The starting design is a nanobody (VHH) that the model cannot place with confidence on its target, a WGR domain-containing protein from Bradyrhizobium valentinum, possibly just one domain of it. The effects described here come from structure prediction, so neither the structures nor the outcomes are measured, and real binding may differ.

Target sequence: MRSADVQEGFYYEKANRRGWLRLAVKVRGDTVTYIDFTGIGECTGFGRWAQRRLTLAEARAEFPREVAKISEQIAIVSAKAEATNFRARHS

Starting nanobody: QVQLVESGGGLVQAGDSLRVSCAGSGFVFELAGMGWFRQAPGKEREFVASISPRGSANYADSVRGRFTISRDNAESMMYLQMNSLKPEDTAVYYCAAQNLDFSPRLYRGEVDYWGQGTQVTVSS

This is the structural model for those sequences.
């Protein structure tokens, strides 16, 4: 798919590799910020990586374990980023 | 597509309490900074309160101690509890979101998504 077709809040499955998911969080031009099972990432050419778009409900139904891992990463990313902002505010 | 839908506005008397709500969809709610802004007729839209993804709140001086912002990430909801309302609190209240915002405070120029607004009117 084209990068311009990437939508925030949707899960994307890697072309030709079942169950490798990325959650698209923010799109700025050709740059997509995403979360996968390893954490937060950013890339260009996201549309070439992705073959299929899934809603949260669809992703949870088909790939419950993979979605759970991404949910864990969302919590970790949020906690680290908030801790960083707290230090910046007090320095 | 992103939607922020406010509800709970209305007409109340000075000294009353009111709770407004915002439902968010179409983005990763738990990674967004959320906030409330308000706009009275003939005035610029002004900051009221913000809440970080993990619940750290910030308030405009004019509402500190009277208003409480909260969020429920599991339900993708944000709330503003408004106590001891005054006629000068009369405004359209807007839900606001900044995707991937972990700043201590949400700035108007950095808002990615706005709701349609809900009217709060406080009569004397």

Residues are numbered sequentially along each chain, not by an antibody scheme. Each step makes a replacement in the running best, initially the starting design, and is judged against it.

Problem: What does S52N, a change from hydroxyl to amide in the binder's CDR2, do?

Solution: It is predicted to be harmful. Neither version has a dependable pose, so contacts cannot say why.

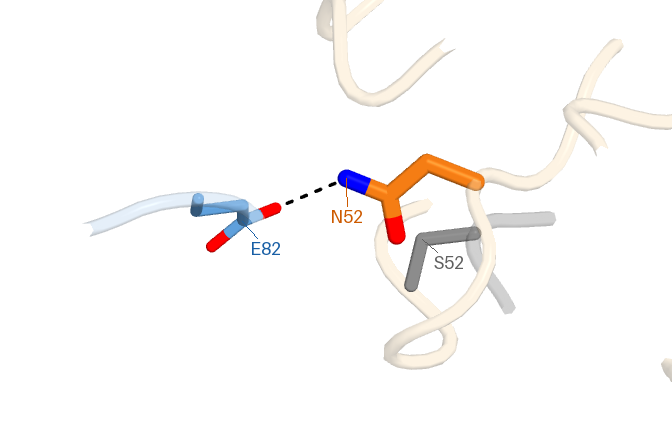
S52N near target E82, with the old side chain gray, the new one orange and target residues blue. The close-ups each come from a single predicted structure, whose polar contacts are dashed; the text follows the consensus of the predictions, so the two can differ.

Problem: How does L31R, which puts a positive charge into CDR1, fare?

Solution: Predicted affinity falls. Arginine is costlier to bury than leucine, but the placement is too uncertain to blame burial.

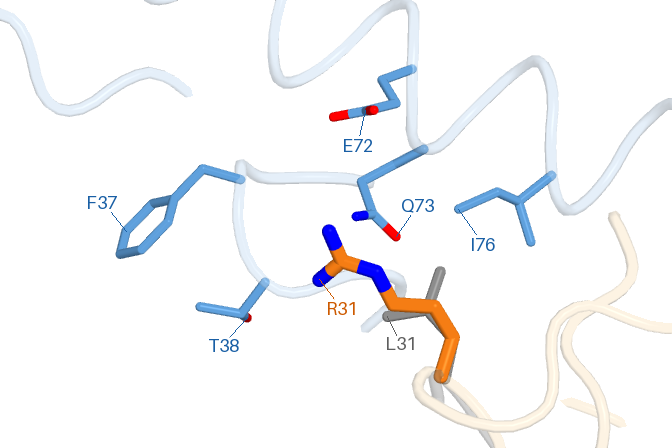
L31R with target F37, T38, E72, Q73 and I76, the old binder overlaid on the new pose.

Problem: What follows when R54E reverses a charge in CDR2?

Solution: The nanobody is predicted to bind more weakly. Its position stays unresolved, leaving the cause unknown.

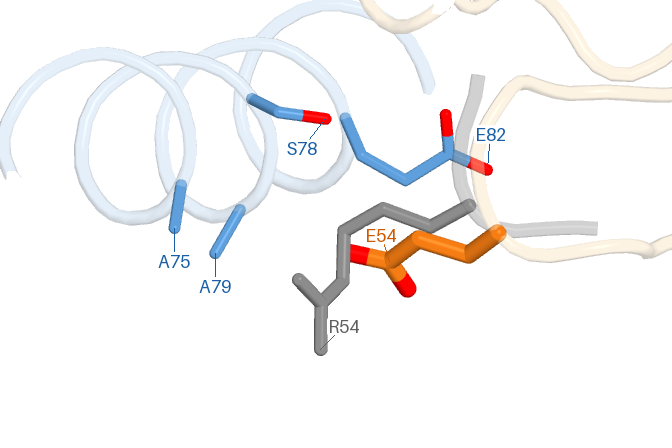
R54E with target A75, S78, A79 and E82.

Problem: What is the effect of N99D, turning a CDR3 amide into an acid?

Solution: It is expected to reduce affinity. The shape is similar and a hydrogen-bond donor is lost, but no reliable interface exists to interpret this against.

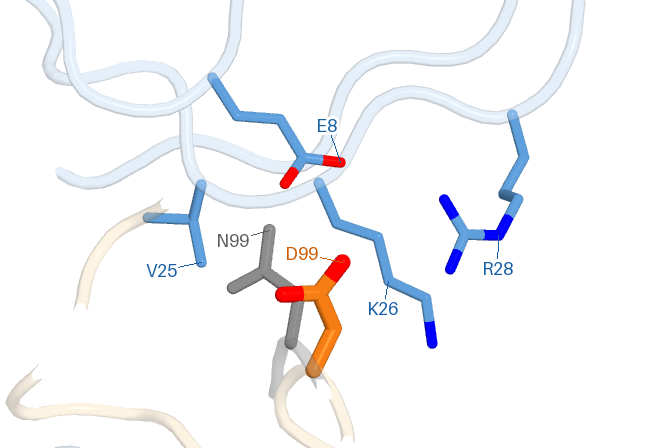
N99D with target E8, V25, K26 and R28.

Problem: How does D112W, a large aromatic in place of a CDR3 acid, compare?

Solution: It is predicted to impair binding. The extra hydrophobic surface brings no settled pose.

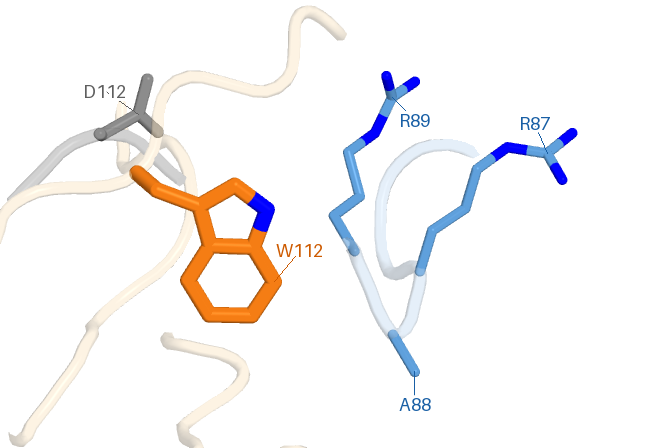
D112W with target R87, A88 and R89, the old binder overlaid on the new pose.

Problem: What happens when R54G removes a CDR2 side chain altogether?

Solution: Predicted affinity drops, with the pose still in doubt. Like glutamate, glycine gives up arginine's reach and positive charge, either of which might matter. The starting design remains the running best.

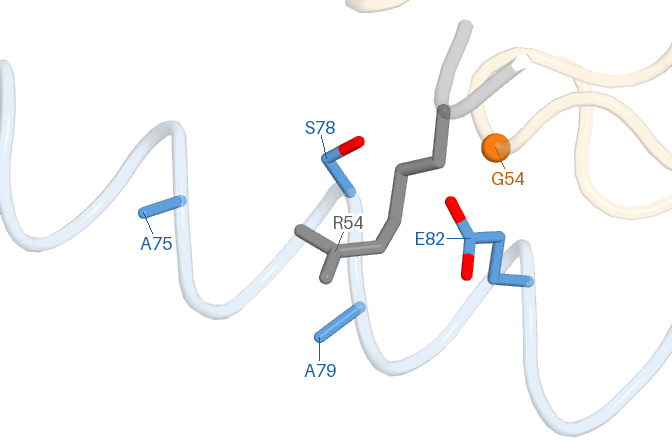
R54G with target A75, S78, A79 and E82.

Problem: What does D101N, turning a CDR3 acid into an amide, do?

Solution: It is predicted to improve binding and is carried forward. The model now places the nanobody confidently, with binder N101 resting against target R87. Aspartate might seem the natural partner for arginine, so that contact alone does not explain the gain. Perhaps the neutral amide is easier to shield from water or better suits the loop's shape.

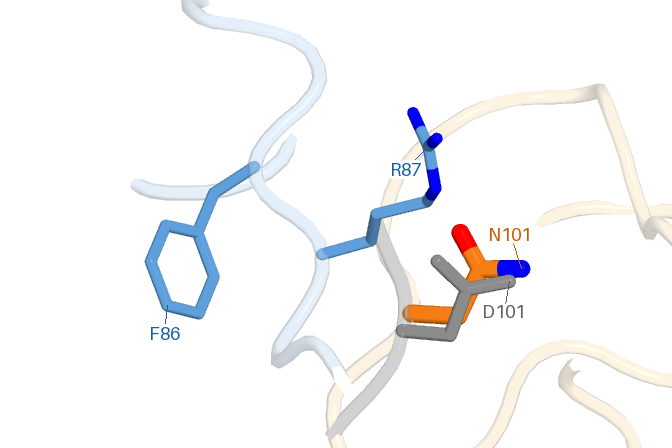
D101N with target F86 and R87.

Problem: How does S52T, adding a methyl group in CDR2, fare?

Solution: The design is predicted to bind more tightly and becomes the running best. Serine already hydrogen-bonds to target E82; threonine keeps that bond and also packs against the residue. Binder P104 meets target N85 too.

There are costs: binder R54 and E110 lose salt bridges to target E82 and R89, respectively, and binder Q98 loses its hydrogen bond to the target's A88 backbone. Retaining a hydroxyl while adding packing plausibly outweighs them. The earlier asparagine lacks that hydroxyl, though it is tested in a different background.

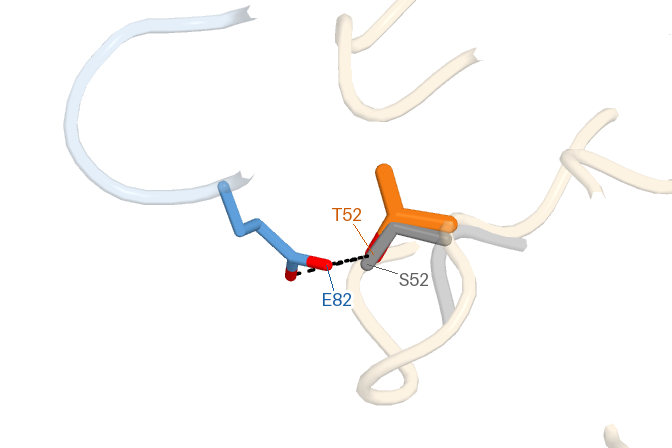
S52T with target E82.

Problem: What comes of F102I, exchanging a CDR3 ring for a branched chain?

Solution: Predicted affinity falls sharply. Binder F102 lies against S78, A81 and E82 on a target helix and against F86 just beyond it, also forming a backbone-to-backbone hydrogen bond with F86. With isoleucine, confidence in the pose disappears. The broad, flat ring probably covers this patch in a way that a smaller hydrophobic group cannot.

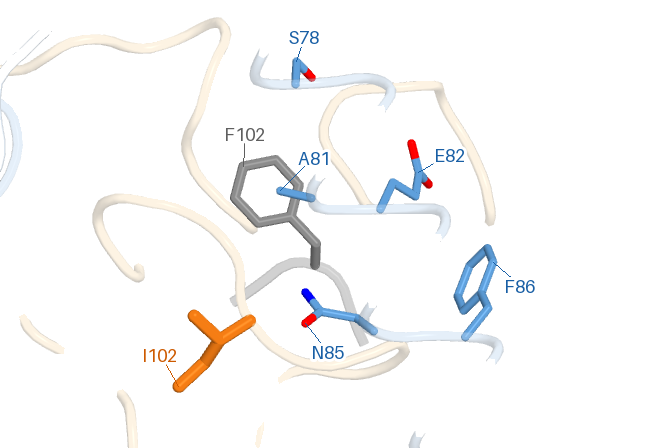
F102I with target S78, A81, E82, N85 and F86.

Problem: What does G55L, adding a hydrophobic side chain in CDR2, do?

Solution: It is predicted to be very harmful. Glycine only grazes target E82, yet the leucine variant cannot be placed reliably. So faint a contact explains little; the loop may need a backbone conformation that glycine adopts most easily.

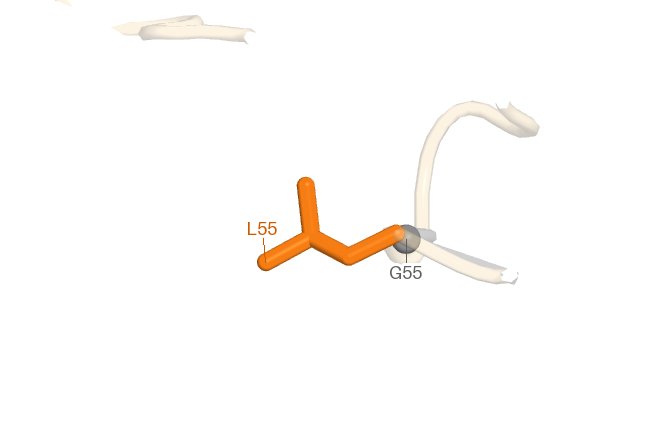
G55L, with no target residue near enough to be drawn.

Problem: How does S56Y, placing an aromatic ring in CDR2, compare?

Solution: It is expected to reduce affinity greatly. Serine just brushes target E82, whereas tyrosine reaches target F86. Binder S103 gains a hydrogen bond to target N85, and binder P104 meets target R89. However, binder T52 stops packing against target E82, and binder L100 loses both its packing and its backbone hydrogen bond with target A88. The new ring seems to displace more valuable interactions.

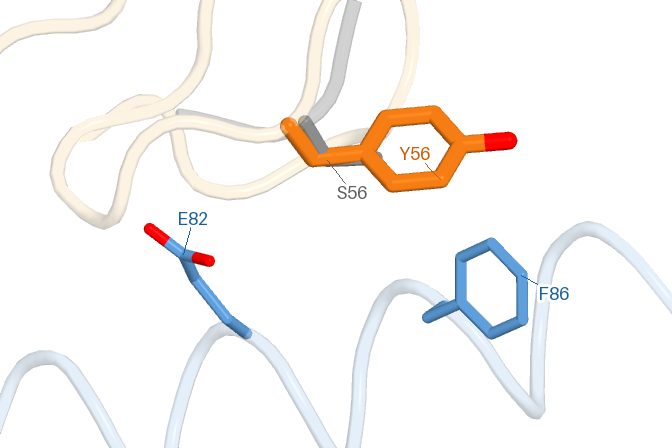
S56Y with target E82 and F86.

Problem: What is the effect of L100R, introducing a charge in CDR3?

Solution: The nanobody is predicted to bind far more weakly. Leucine nestles among target V25, K26, T33 and A88, and its backbone hydrogen-bonds to that of A88. Arginine leaves no trustworthy pose, probably because a long, cationic side chain fits poorly in this largely nonpolar spot beside a lysine.

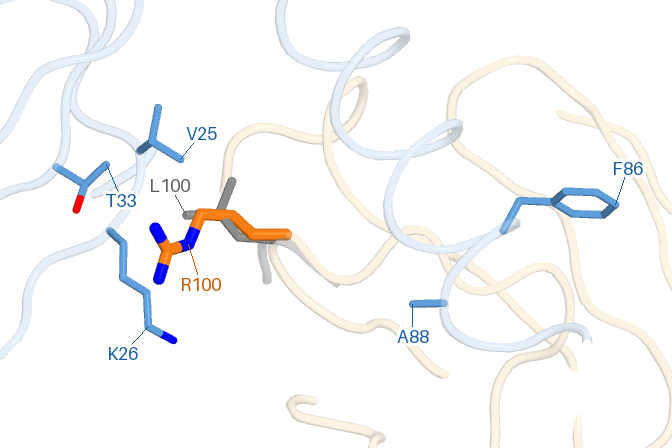
L100R with target V25, K26, T33, F86 and A88.

Problem: What about L100F, a larger hydrophobic residue at the same position?

Solution: It is predicted to impair binding severely. Phenylalanine keeps leucine's contacts with target V25, T33 and A88, including the backbone bond, and reaches target I40, V77 and F86. It gives up target K26, however, and binder V28 comes away from target V25. The bulkier ring may shift the surrounding fit, so touching more residues need not help.

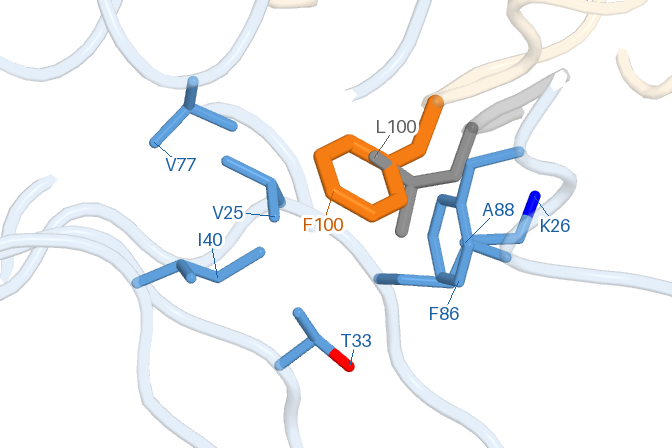
L100F with target V25, K26, T33, I40, V77, F86 and A88.

Problem: How does F27H, a more polar ring in CDR1, fare?

Solution: It is predicted to be harmless, but offers no clear gain and is not kept. Phenylalanine skims target E8 and G9, while histidine skims target L56. Binder E30 gains packing with target I74 and a hydrogen bond from its backbone to target S78. Meanwhile binder V28, R54 and N99 lose packing with target V25, S78 and K26, respectively. These shifts appear to cancel.

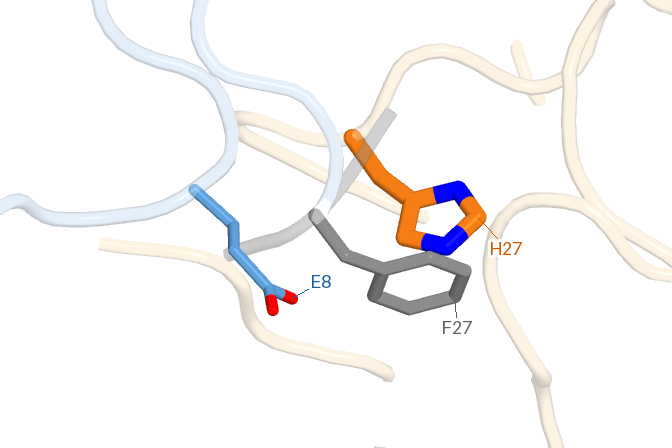
F27H with target E8.

Problem: What happens with L100I, which swaps a CDR3 leucine for its isomer?

Solution: Predicted affinity drops steeply. Leucine's fit among target V25, K26, T33 and A88 gives way to an uncertain pose. Isoleucine is equally large but branches nearer the backbone. Taken with arginine and phenylalanine, this suggests that the site selects for leucine's particular shape as well as its hydrophobicity.

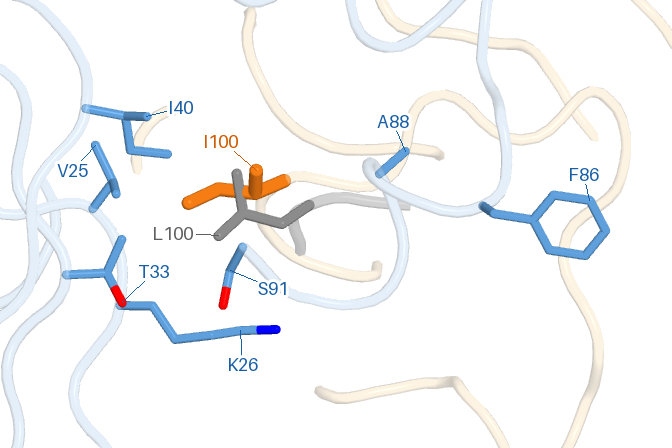
L100I with target V25, K26, T33, I40, F86, A88 and S91.

Problem: What does N99F, trading a CDR3 amide for a ring, do?

Solution: It is predicted to be strongly harmful. Asparagine hydrogen-bonds to target E8 and the target's V25 backbone, and lies against target K26. Phenylalanine merely packs against E8. Binder E30 gains contact with target I74, but binder Y113 loses its hydrogen bond to target E8, and binder T52 its packing with target E82. The site probably needs the amide's hydrogen-bond donor, which the earlier aspartate also lacks.

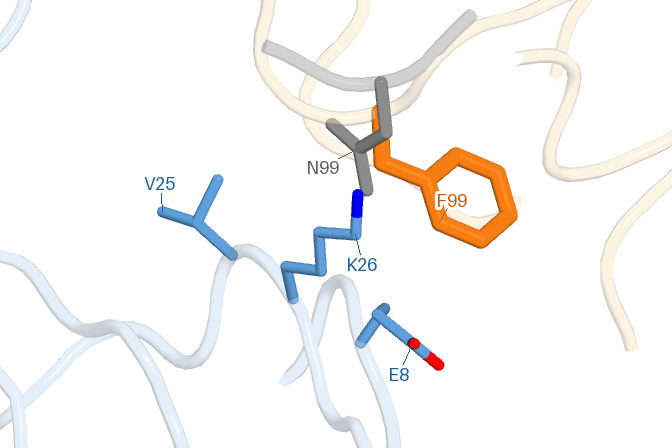
N99F with target E8, V25 and K26.

Problem: How does S103E, a longer, acidic side chain in CDR3, compare?

Solution: A much weaker interaction is predicted. Serine sits against target N85, which glutamate hardly reaches. Binder P104 gains contact with target R89, but binder N101 leaves target R87, and binder L100 loses its packing and backbone bond with target A88. The larger, charged group apparently pulls CDR3 out of alignment with this target loop.

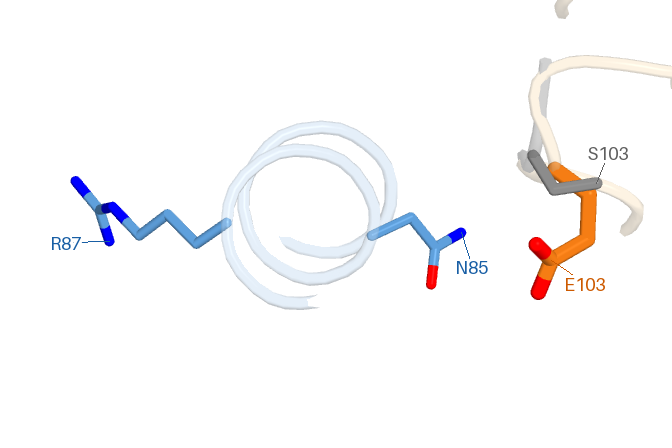
S103E with target N85 and R87.

Problem: What follows from Y113H, a smaller polar ring in CDR3?

Solution: It is expected to enhance affinity and is kept. Histidine preserves tyrosine's hydrogen bond to target E8. Binder V2, in the framework, and F27 now pack against E8 as well, and binder R54 regains its salt bridge with target E82. The compact ring may let its neighbors close around E8.

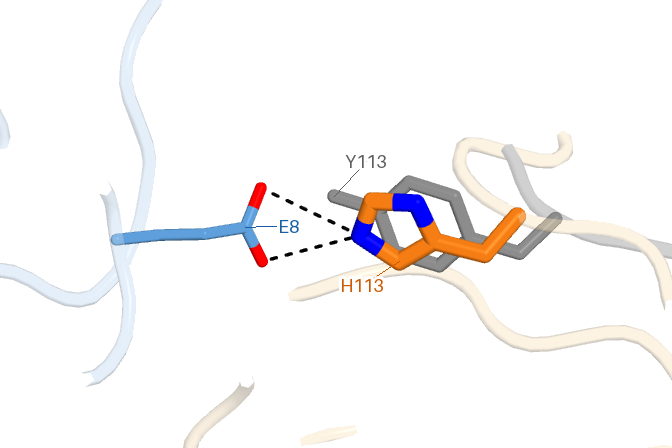
Y113H with target E8.

The best design overall carries D101N, S52T and Y113H. It has a confident modelled interface and is predicted to bind far more tightly than the starting design.

Final nanobody: QVQLVESGGGLVQAGDSLRVSCAGSGFVFELAGMGWFRQAPGKEREFVASITPRGSANYADSVRGRFTISRDNAESMMYLQMNSLKPEDTAVYYCAAQNLNFSPRLYRGEVDHWGQGTQVTVSS

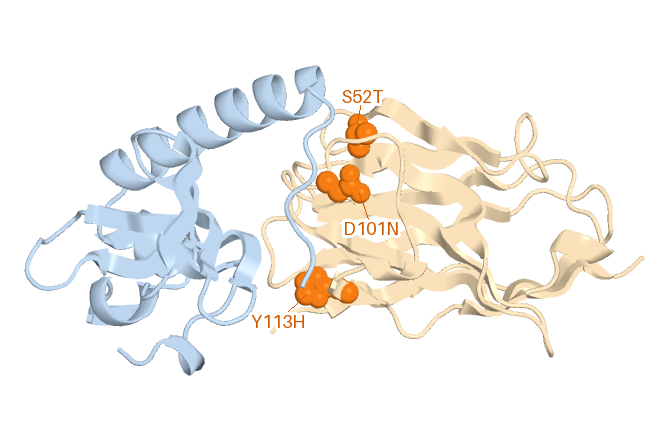
The final complex, with the target pale blue, the binder pale orange and side chains that differ from the start as orange spheres.

For this target, the predictions favor a CDR3 that pairs backbone to backbone with the target loop at F86 and A88. The binder needs leucine at 100 against the target's strands, phenylalanine at 102 against its helix, neutral amides at 99 and 101, and a small serine at 103.

The target's acids favor hydrogen-bonding or basic partners: binder N99 and H113 for E8, and binder T52 and R54 for E82. In the final model, binder E110 and D112 form salt bridges with target R87 and K26, respectively, and both hydrogen-bond to target H90. Binder V28 and L31 cover the hydrophobic surface around target V25. These last roles are less well tested, since no replacement probes them in a confident pose.

The predictions argue against bulk at binder positions 55 and 56, acids at 99, 101 and 103, and hydrophobic swaps that change the shape at 100 or 102 or remove the hydrogen bonds at 99. They favor modest replacements that leave CDR3 aligned with the target loop.